# Nanobody variants against the flagellar export chaperone FliS

The target was the flagellar export chaperone FliS from Sphingomonadaceae.

Target sequence: MTFPCRNHRTTRRRNFVKASQATKTGPHGRVAGLLEELSETLGLIIESARRGEDLHIFQYKASARDILVGLDRELNFELAGDLSQTLRVMYNEAAKRIQLDGNEAYVERIESAREMILEIEKAWTEIVSFN

Starting nanobody, numbered sequentially along the chain: QVQLQESGGGLVQAGGSLRLSCAASGNISSNDVMGWYRQAPGKEREFVAGIIRGDLFYADSVKGRFTISRDNAKNTVYLQMNSLKPEDTAVYYCAALITRTNEVYWGQGTQVTVSS

A model of the two together, with the target as the first chain:
Amino acid sequence: MTFPCRNHRTTRRRNFVKASQATKTGPHGRVAGLLEELSETLGLIIESARRGEDLHIFQYKASARDILVGLDRELNFELAGDLSQTLRVMYNEAAKRIQLDGNEAYVERIESAREMILEIEKAWTEIVSFN
Amino acid sequence: QVQLQESGGGLVQAGGSLRLSCAASGNISSNDVMGWYRQAPGKEREFVAGIIRGDLFYADSVKGRFTISRDNAKNTVYLQMNSLKPEDTAVYYCAALITRTNEVYWGQGTQVTVSS
Repeated sequence: MTFPCRNHRTTRRRNFVKASQATKTGPHGRVAGLLEELSETLGLIIESARRGEDLHIFQYKASARDILVGLDRELNFELAGDLSQTLRVMYNEAAKRIQLDGNEAYVERIESAREMILEIEKAWTEIVSFN
Repeated sequence: QVQLQESGGGLVQAGGSLRLSCAASGNISSNDVMGWYRQAPGKEREFVAGIIRGDLFYADSVKGRFTISRDNAKNTVYLQMNSLKPEDTAVYYCAALITRTNEVYWGQGTQVTVSS
């Protein structure tokens, strides 16, 4: 099985792709929507941290945690045990990066978490292309 | 549209405890952020503690000594302050961020004075 070749180099353009519009129904669509919402929420954390807006950071961190819980609940170990185990590890790592504090280092950790989520979203969307 | 009223401030000896309350009126729920800030004379206002739903946040200077909690039935947030130090002397302000409107509201503040 091969993934589609993509010419786009930025993950921001992928966030504008119609994953939430075209694949919102069913388990695949729910996961795609949650991943998109998480990456957007992490972007909001980054901007709020740069502005020193503590209350907004807390709002978005709480939202990100809820989204990660939702992603974990969508895991299907019976159908795809190896993939689900890999995704759980990655979701747990993202949650860890989101919880750690620090002004400048915090922003870098959140950026790294967001990049990880965007890569998962890209891979997730490509799975639909073959099945 | 949201009003915040702090209470529970006062004078206390170092090592003592106080419990601050912030009663909120208006359209506010557990999905909105509530928290405490403080401002000592000549200093900038600083974050102390915050709560949204079940998530709790603390400034490093108060971790382990202060506890924030919320009673949703009363729309009231509490700050339990233990092991108080003279450095905790400040006016304590309740704050709320309404997530739907992105509006921030402030109380008028309550004085906490910790004597040595």

All structures and binding effects described here were computed, and none were measured.

## F57V

The CDR2 swap F57V left predicted binding essentially unchanged, and the starting design remained the running best. Phe57 had rested against target Phe58 and Lys61, whereas the smaller valine reached only Phe58. Nearby, binder Ile52 and Asp55 gained contact with Phe58, binder Phe47 traded Phe58 for target Leu55, and binder Tyr37 lost its hydrogen bond to target Asp54. These gains and losses may have cancelled out.

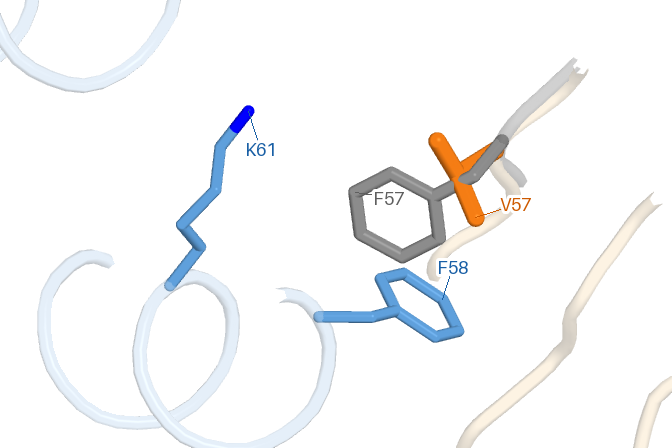
F57V beside target Phe58 and Lys61, with the old side chain in gray, the new one in orange and target residues in blue. Dashes in these pictures mark polar contacts in a single prediction; some don't hold up in repeat predictions, and the text doesn't count them.

## V33I and I52W

Combining V33I in CDR1 with I52W in CDR2 was predicted to diminish binding sharply. Val33 had touched target Leu55 and Gln59, and Ile52 had touched Gln59 and Ala62. The variant could not be placed reliably on the target. Both swaps added bulk against a helix, so crowding was plausible, though this pair could not show which was responsible.

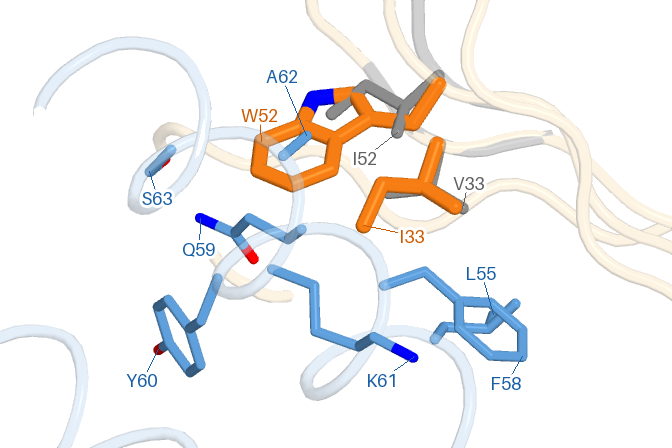
V33I and I52W laid onto the earlier pose, near target Leu55, Phe58, Gln59 and Ala62.

## D55L and F57L

With D55L and F57L together in CDR2, the modelled interaction got weaker. Leucine could not replace the salt bridge from binder Asp55 to target Arg65, and position 57 lost the ring that had met target Phe58 and Lys61. No dependable pose emerged. Since valine had been tolerated at 57, the lost charge was the likelier cause, but D55L was never tested alone.

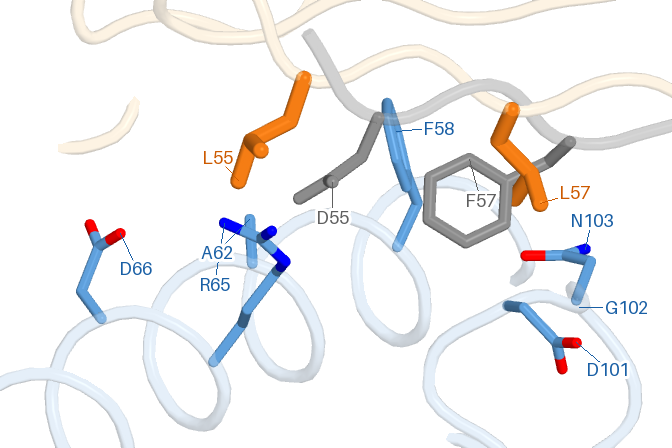
D55L and F57L with target residues including Phe58, Ala62, Arg65 and Asp66.

## L97F

The CDR3 swap L97F was predicted to be strongly deleterious. Leu97 had nestled against target Leu55, His56 and Gln59, and with phenylalanine the binding arrangement became uncertain. A rigid, flat ring probably fitted poorly where a branched aliphatic chain had sat.

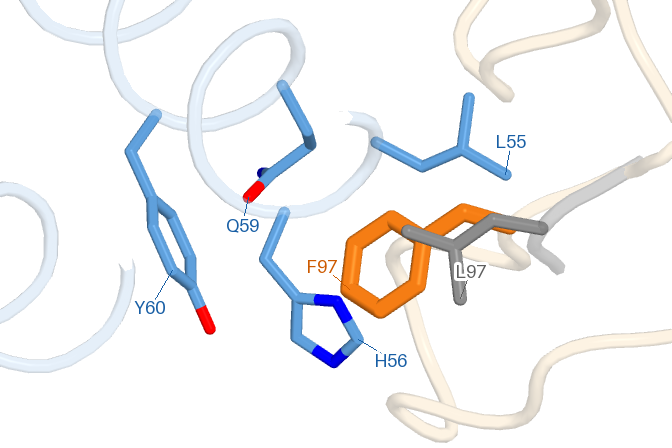
L97F near target Leu55, His56, Gln59 and Tyr60.

## V33I

On its own, V33I ranked far worse than the running best. Valine's contacts with target Leu55 and Gln59 gave way to a complex that could not be modelled with confidence. Isoleucine is only one methylene larger, which suggested very little spare room here. This swap was enough to produce a large loss without I52W, leaving the effect of that tryptophan unknown.

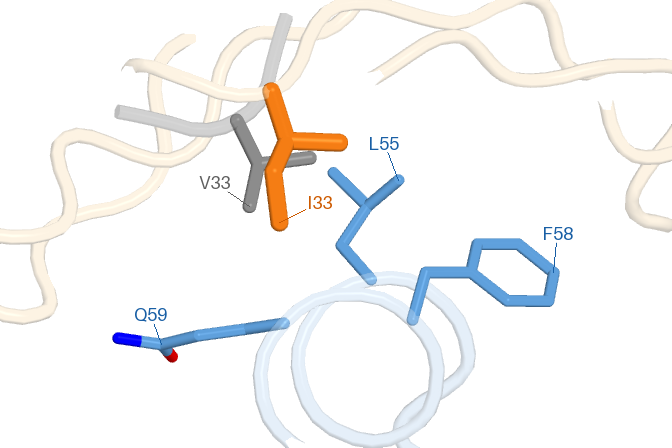
V33I near target Leu55, Phe58 and Gln59.

## T99I

T99I, in CDR3, was predicted to be neutral and was not kept. Threonine and isoleucine both leaned on target Gln59. The hydroxyl therefore seemed dispensable, although the longer hydrophobic chain found no additional partner.

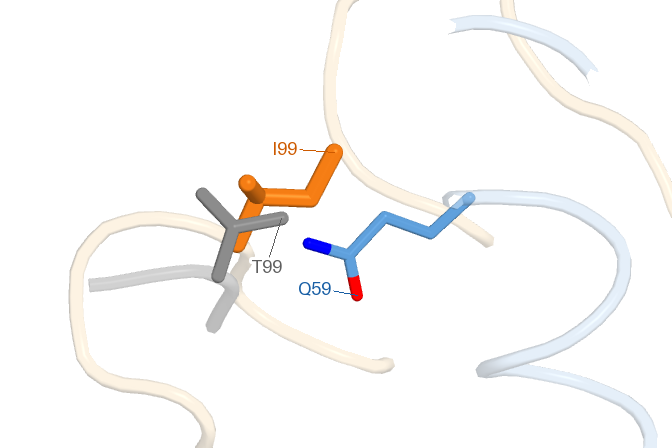
T99I beside target Gln59.

## L97W

Predicted binding was greatly reduced by L97W. As with phenylalanine, no trustworthy pose replaced the one in which leucine met target Leu55, His56 and Gln59. The two results suggested that this site could not accommodate an aromatic ring, however hydrophobic.

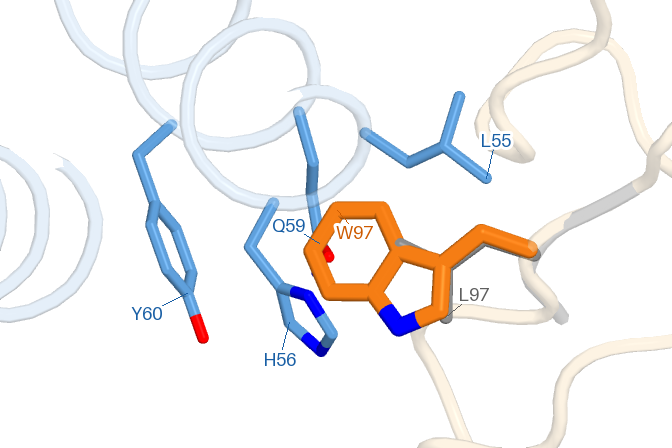
L97W laid onto the earlier pose, near target Leu55, His56, Gln59 and Tyr60.

## F57R and L97D

The variant carrying F57R and L97D ranked worse, and its position on the target was unresolved. Arginine put a positive charge where Phe57 had touched target Lys61, while aspartate put a negative one where Leu97 had covered target Leu55. Charge repulsion or the cost of burying a carboxylate could each have contributed.

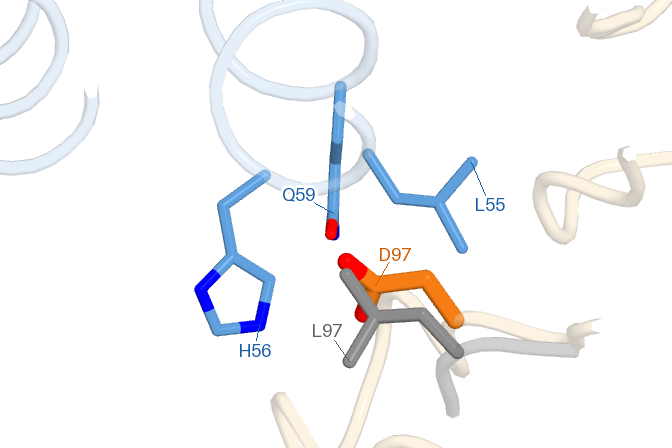
The L97D swap of this variant, near target Leu55, His56 and Gln59.

## R53F

R53F, in CDR2, was predicted to diminish binding. Arg53 had formed a salt bridge with target Asp66, whereas phenylalanine made no lasting contact with the target. The swap apparently gave up a charge pair and gained no packing in return.

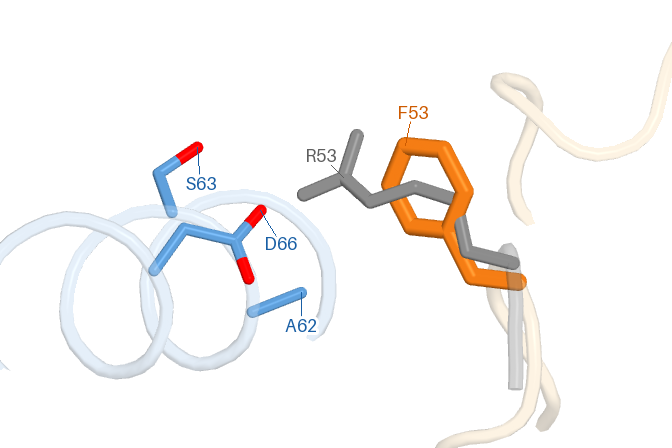
R53F near target Ala62, Ser63 and Asp66.

## V33F and R53Y

The modelled interaction got much weaker with V33F and R53Y, and no reliable pose was found. Phenylalanine enlarged the binder residue facing target Leu55 and Gln59, and tyrosine removed the charge that had paired with target Asp66. Other single swaps at both positions had already lowered predicted binding, so either could have mattered. The starting design was still the running best.

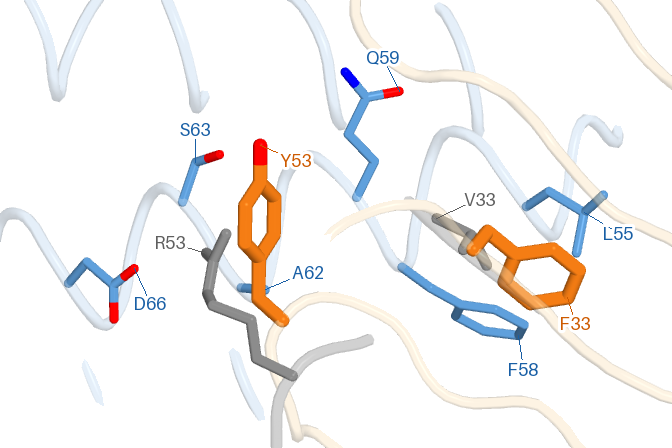
V33F and R53Y laid onto the earlier pose, near target Leu55, Phe58, Gln59 and Asp66.

## I98L and N102D

Two CDR3 swaps, I98L and N102D, were together predicted to boost binding, and this variant became the running best. Position 98 had no consistent target contact before or after. Asp102, like the asparagine before it, lay against target His56 and hydrogen-bonded to it. A carboxylate may be the better partner for histidine, but the pose also shifted and Leu98 could have influenced the loop, so neither swap could take sole credit.

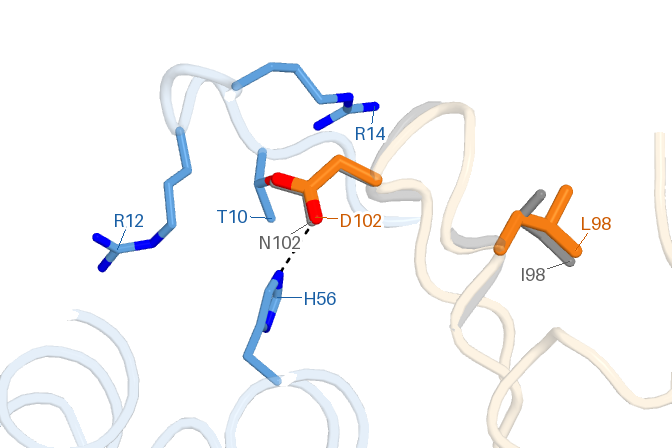
I98L and N102D, with the old binder laid onto the new pose, and target Thr10, Arg12, Arg14 and His56.

## T99V

Adding T99V improved predicted binding again, and the swap was carried forward. Valine kept threonine's contact with target Gln59 while the pose shifted. A methyl in place of the hydroxyl may have suited the nonpolar part of the glutamine side chain. Isoleucine had been neutral, perhaps because of its extra length or because it was tested in a different CDR3 background.

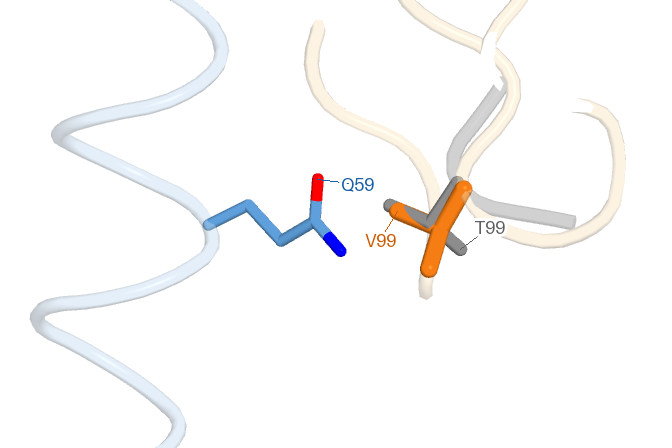
T99V beside target Gln59.

## A96M

A96M, in CDR3, ranked about level with the running best and was set aside. Alanine and methionine each only grazed target Leu55, so the longer side chain appeared to add no useful interface.

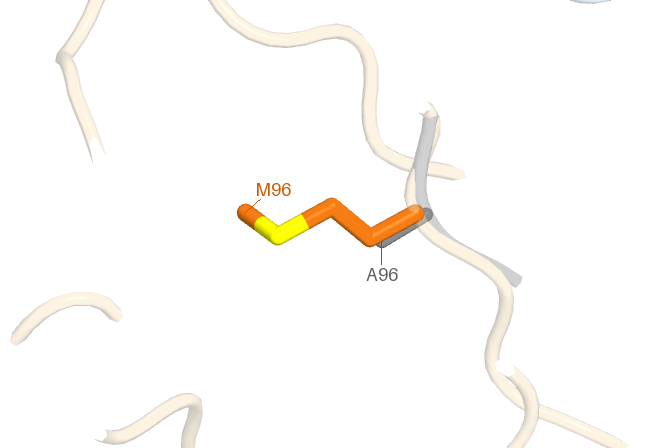
A96M, with no target residue close enough to be drawn.

## D102N and V104Q

Reverting position 102 with D102N while adding V104Q in CDR3 was predicted to be highly deleterious. Asn102 kept the hydrogen bond to target His56 and also rested against it. Gln104 made fuller contact with target Leu55 than valine had, so lost contacts did not explain the drop. Removing the negative charge or pressing a polar amide against leucine might have been costly, but the effects could not be separated.

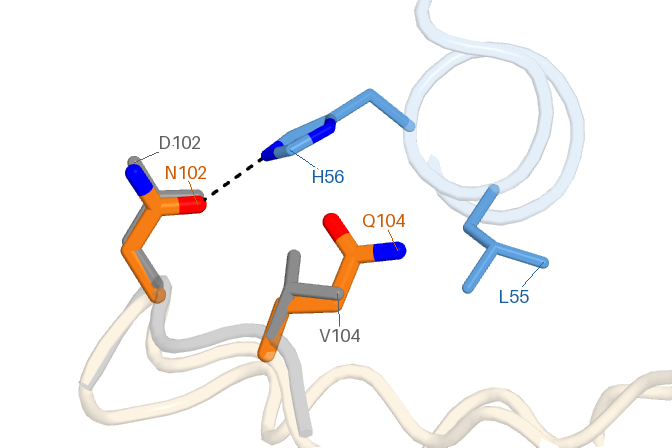
D102N and V104Q near target Leu55 and His56.

## D102T

D102T alone reduced predicted binding. Aspartate's hydrogen bond to target His56 was replaced by one involving the backbone. This variant isolated position 102 and, in line with both asparagine comparisons, suggested that a carboxylate served better here than a neutral polar group.

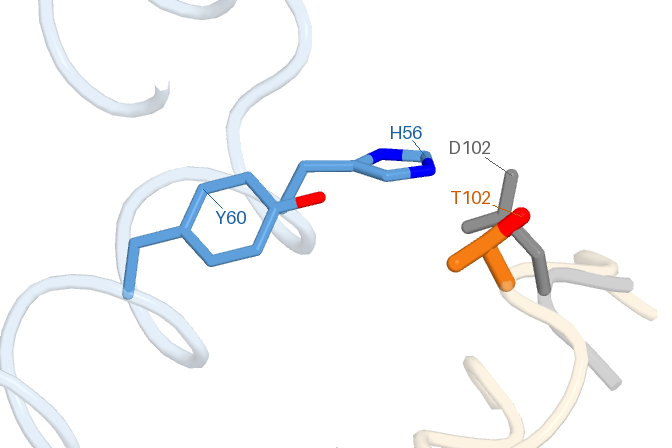
D102T near target His56 and Tyr60.

## F57Y

The swap F57Y was predicted to be beneficial and gave a new running best. Tyrosine lay against target Phe58 and Lys61, just as phenylalanine had. Its hydroxyl may have suited the polar surroundings of the lysine, but no new hydrogen bond appeared, and the contacts did not account for the gain.

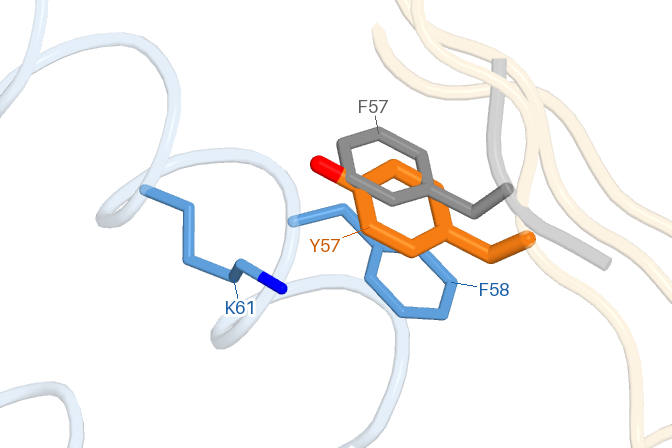
F57Y beside target Phe58 and Lys61.

## Y57W and V99F

With Y57W and V99F, the modelled interaction got weaker, and neither swap was kept. Trp57 still met target Phe58 and Lys61, and Phe99 still met target Gln59. The larger rings reached no new partners and may have fitted less comfortably, though the contacts did not reveal which was at fault.

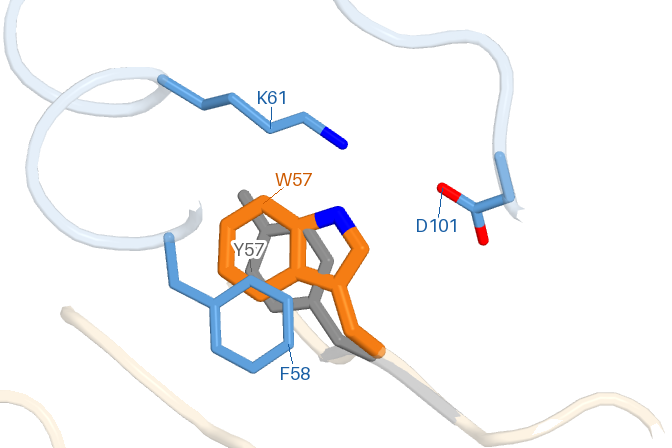
Y57W, with the old binder laid onto the new pose, near target Phe58, Lys61 and Asp101.

## The overall best design

The best design carried F57Y, I98L, T99V and N102D. Its predicted binding was far better than that of the starting nanobody, and its interface was modelled with moderate confidence.

Final sequence: QVQLQESGGGLVQAGGSLRLSCAASGNISSNDVMGWYRQAPGKEREFVAGIIRGDLYYADSVKGRFTISRDNAKNTVYLQMNSLKPEDTAVYYCAALLVRTDEVYWGQGTQVTVSS

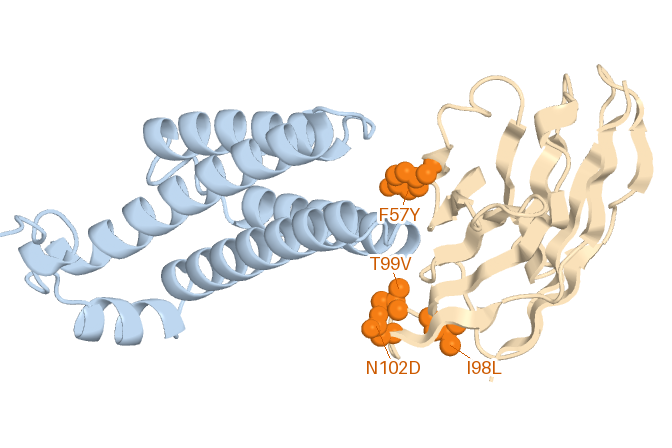
The final complex, with the target in pale blue, the binder in pale orange and side chains that differ from the start as orange spheres.

## What the predictions favored against FliS

The interface centred on the helical target surface from Asp54 to Asp66. The predictions favored compact aliphatic binder residues at its core: Val33 against target Leu55, Phe58 and Gln59, Leu97 against Leu55, His56 and Gln59, and Val99 against Gln59. Binder Ile52 met target Phe58 and Ala62, and tyrosine ranked best at binder position 57, against Phe58 and Lys61.

Around this core, they favored complementary polar groups: binder Arg53 for target Asp66, Asp102 for His56 and, less certainly, Asp55 for Arg65. The framework supplied contacts that no swap tested. Binder Tyr37 hydrogen-bonded to target Asp54, Phe47 rested on Asp54 and Phe58, and Lys63 formed a salt bridge with Asp101 in a target loop.

The clearest things to avoid were extra bulk at binder position 33, aromatic rings at 97, and loss of the charges at 53 and 102. Enlarging a side chain to fill more space brought no gain, and every predicted improvement came from swaps that kept nearly the same size while adjusting shape, polarity or charge.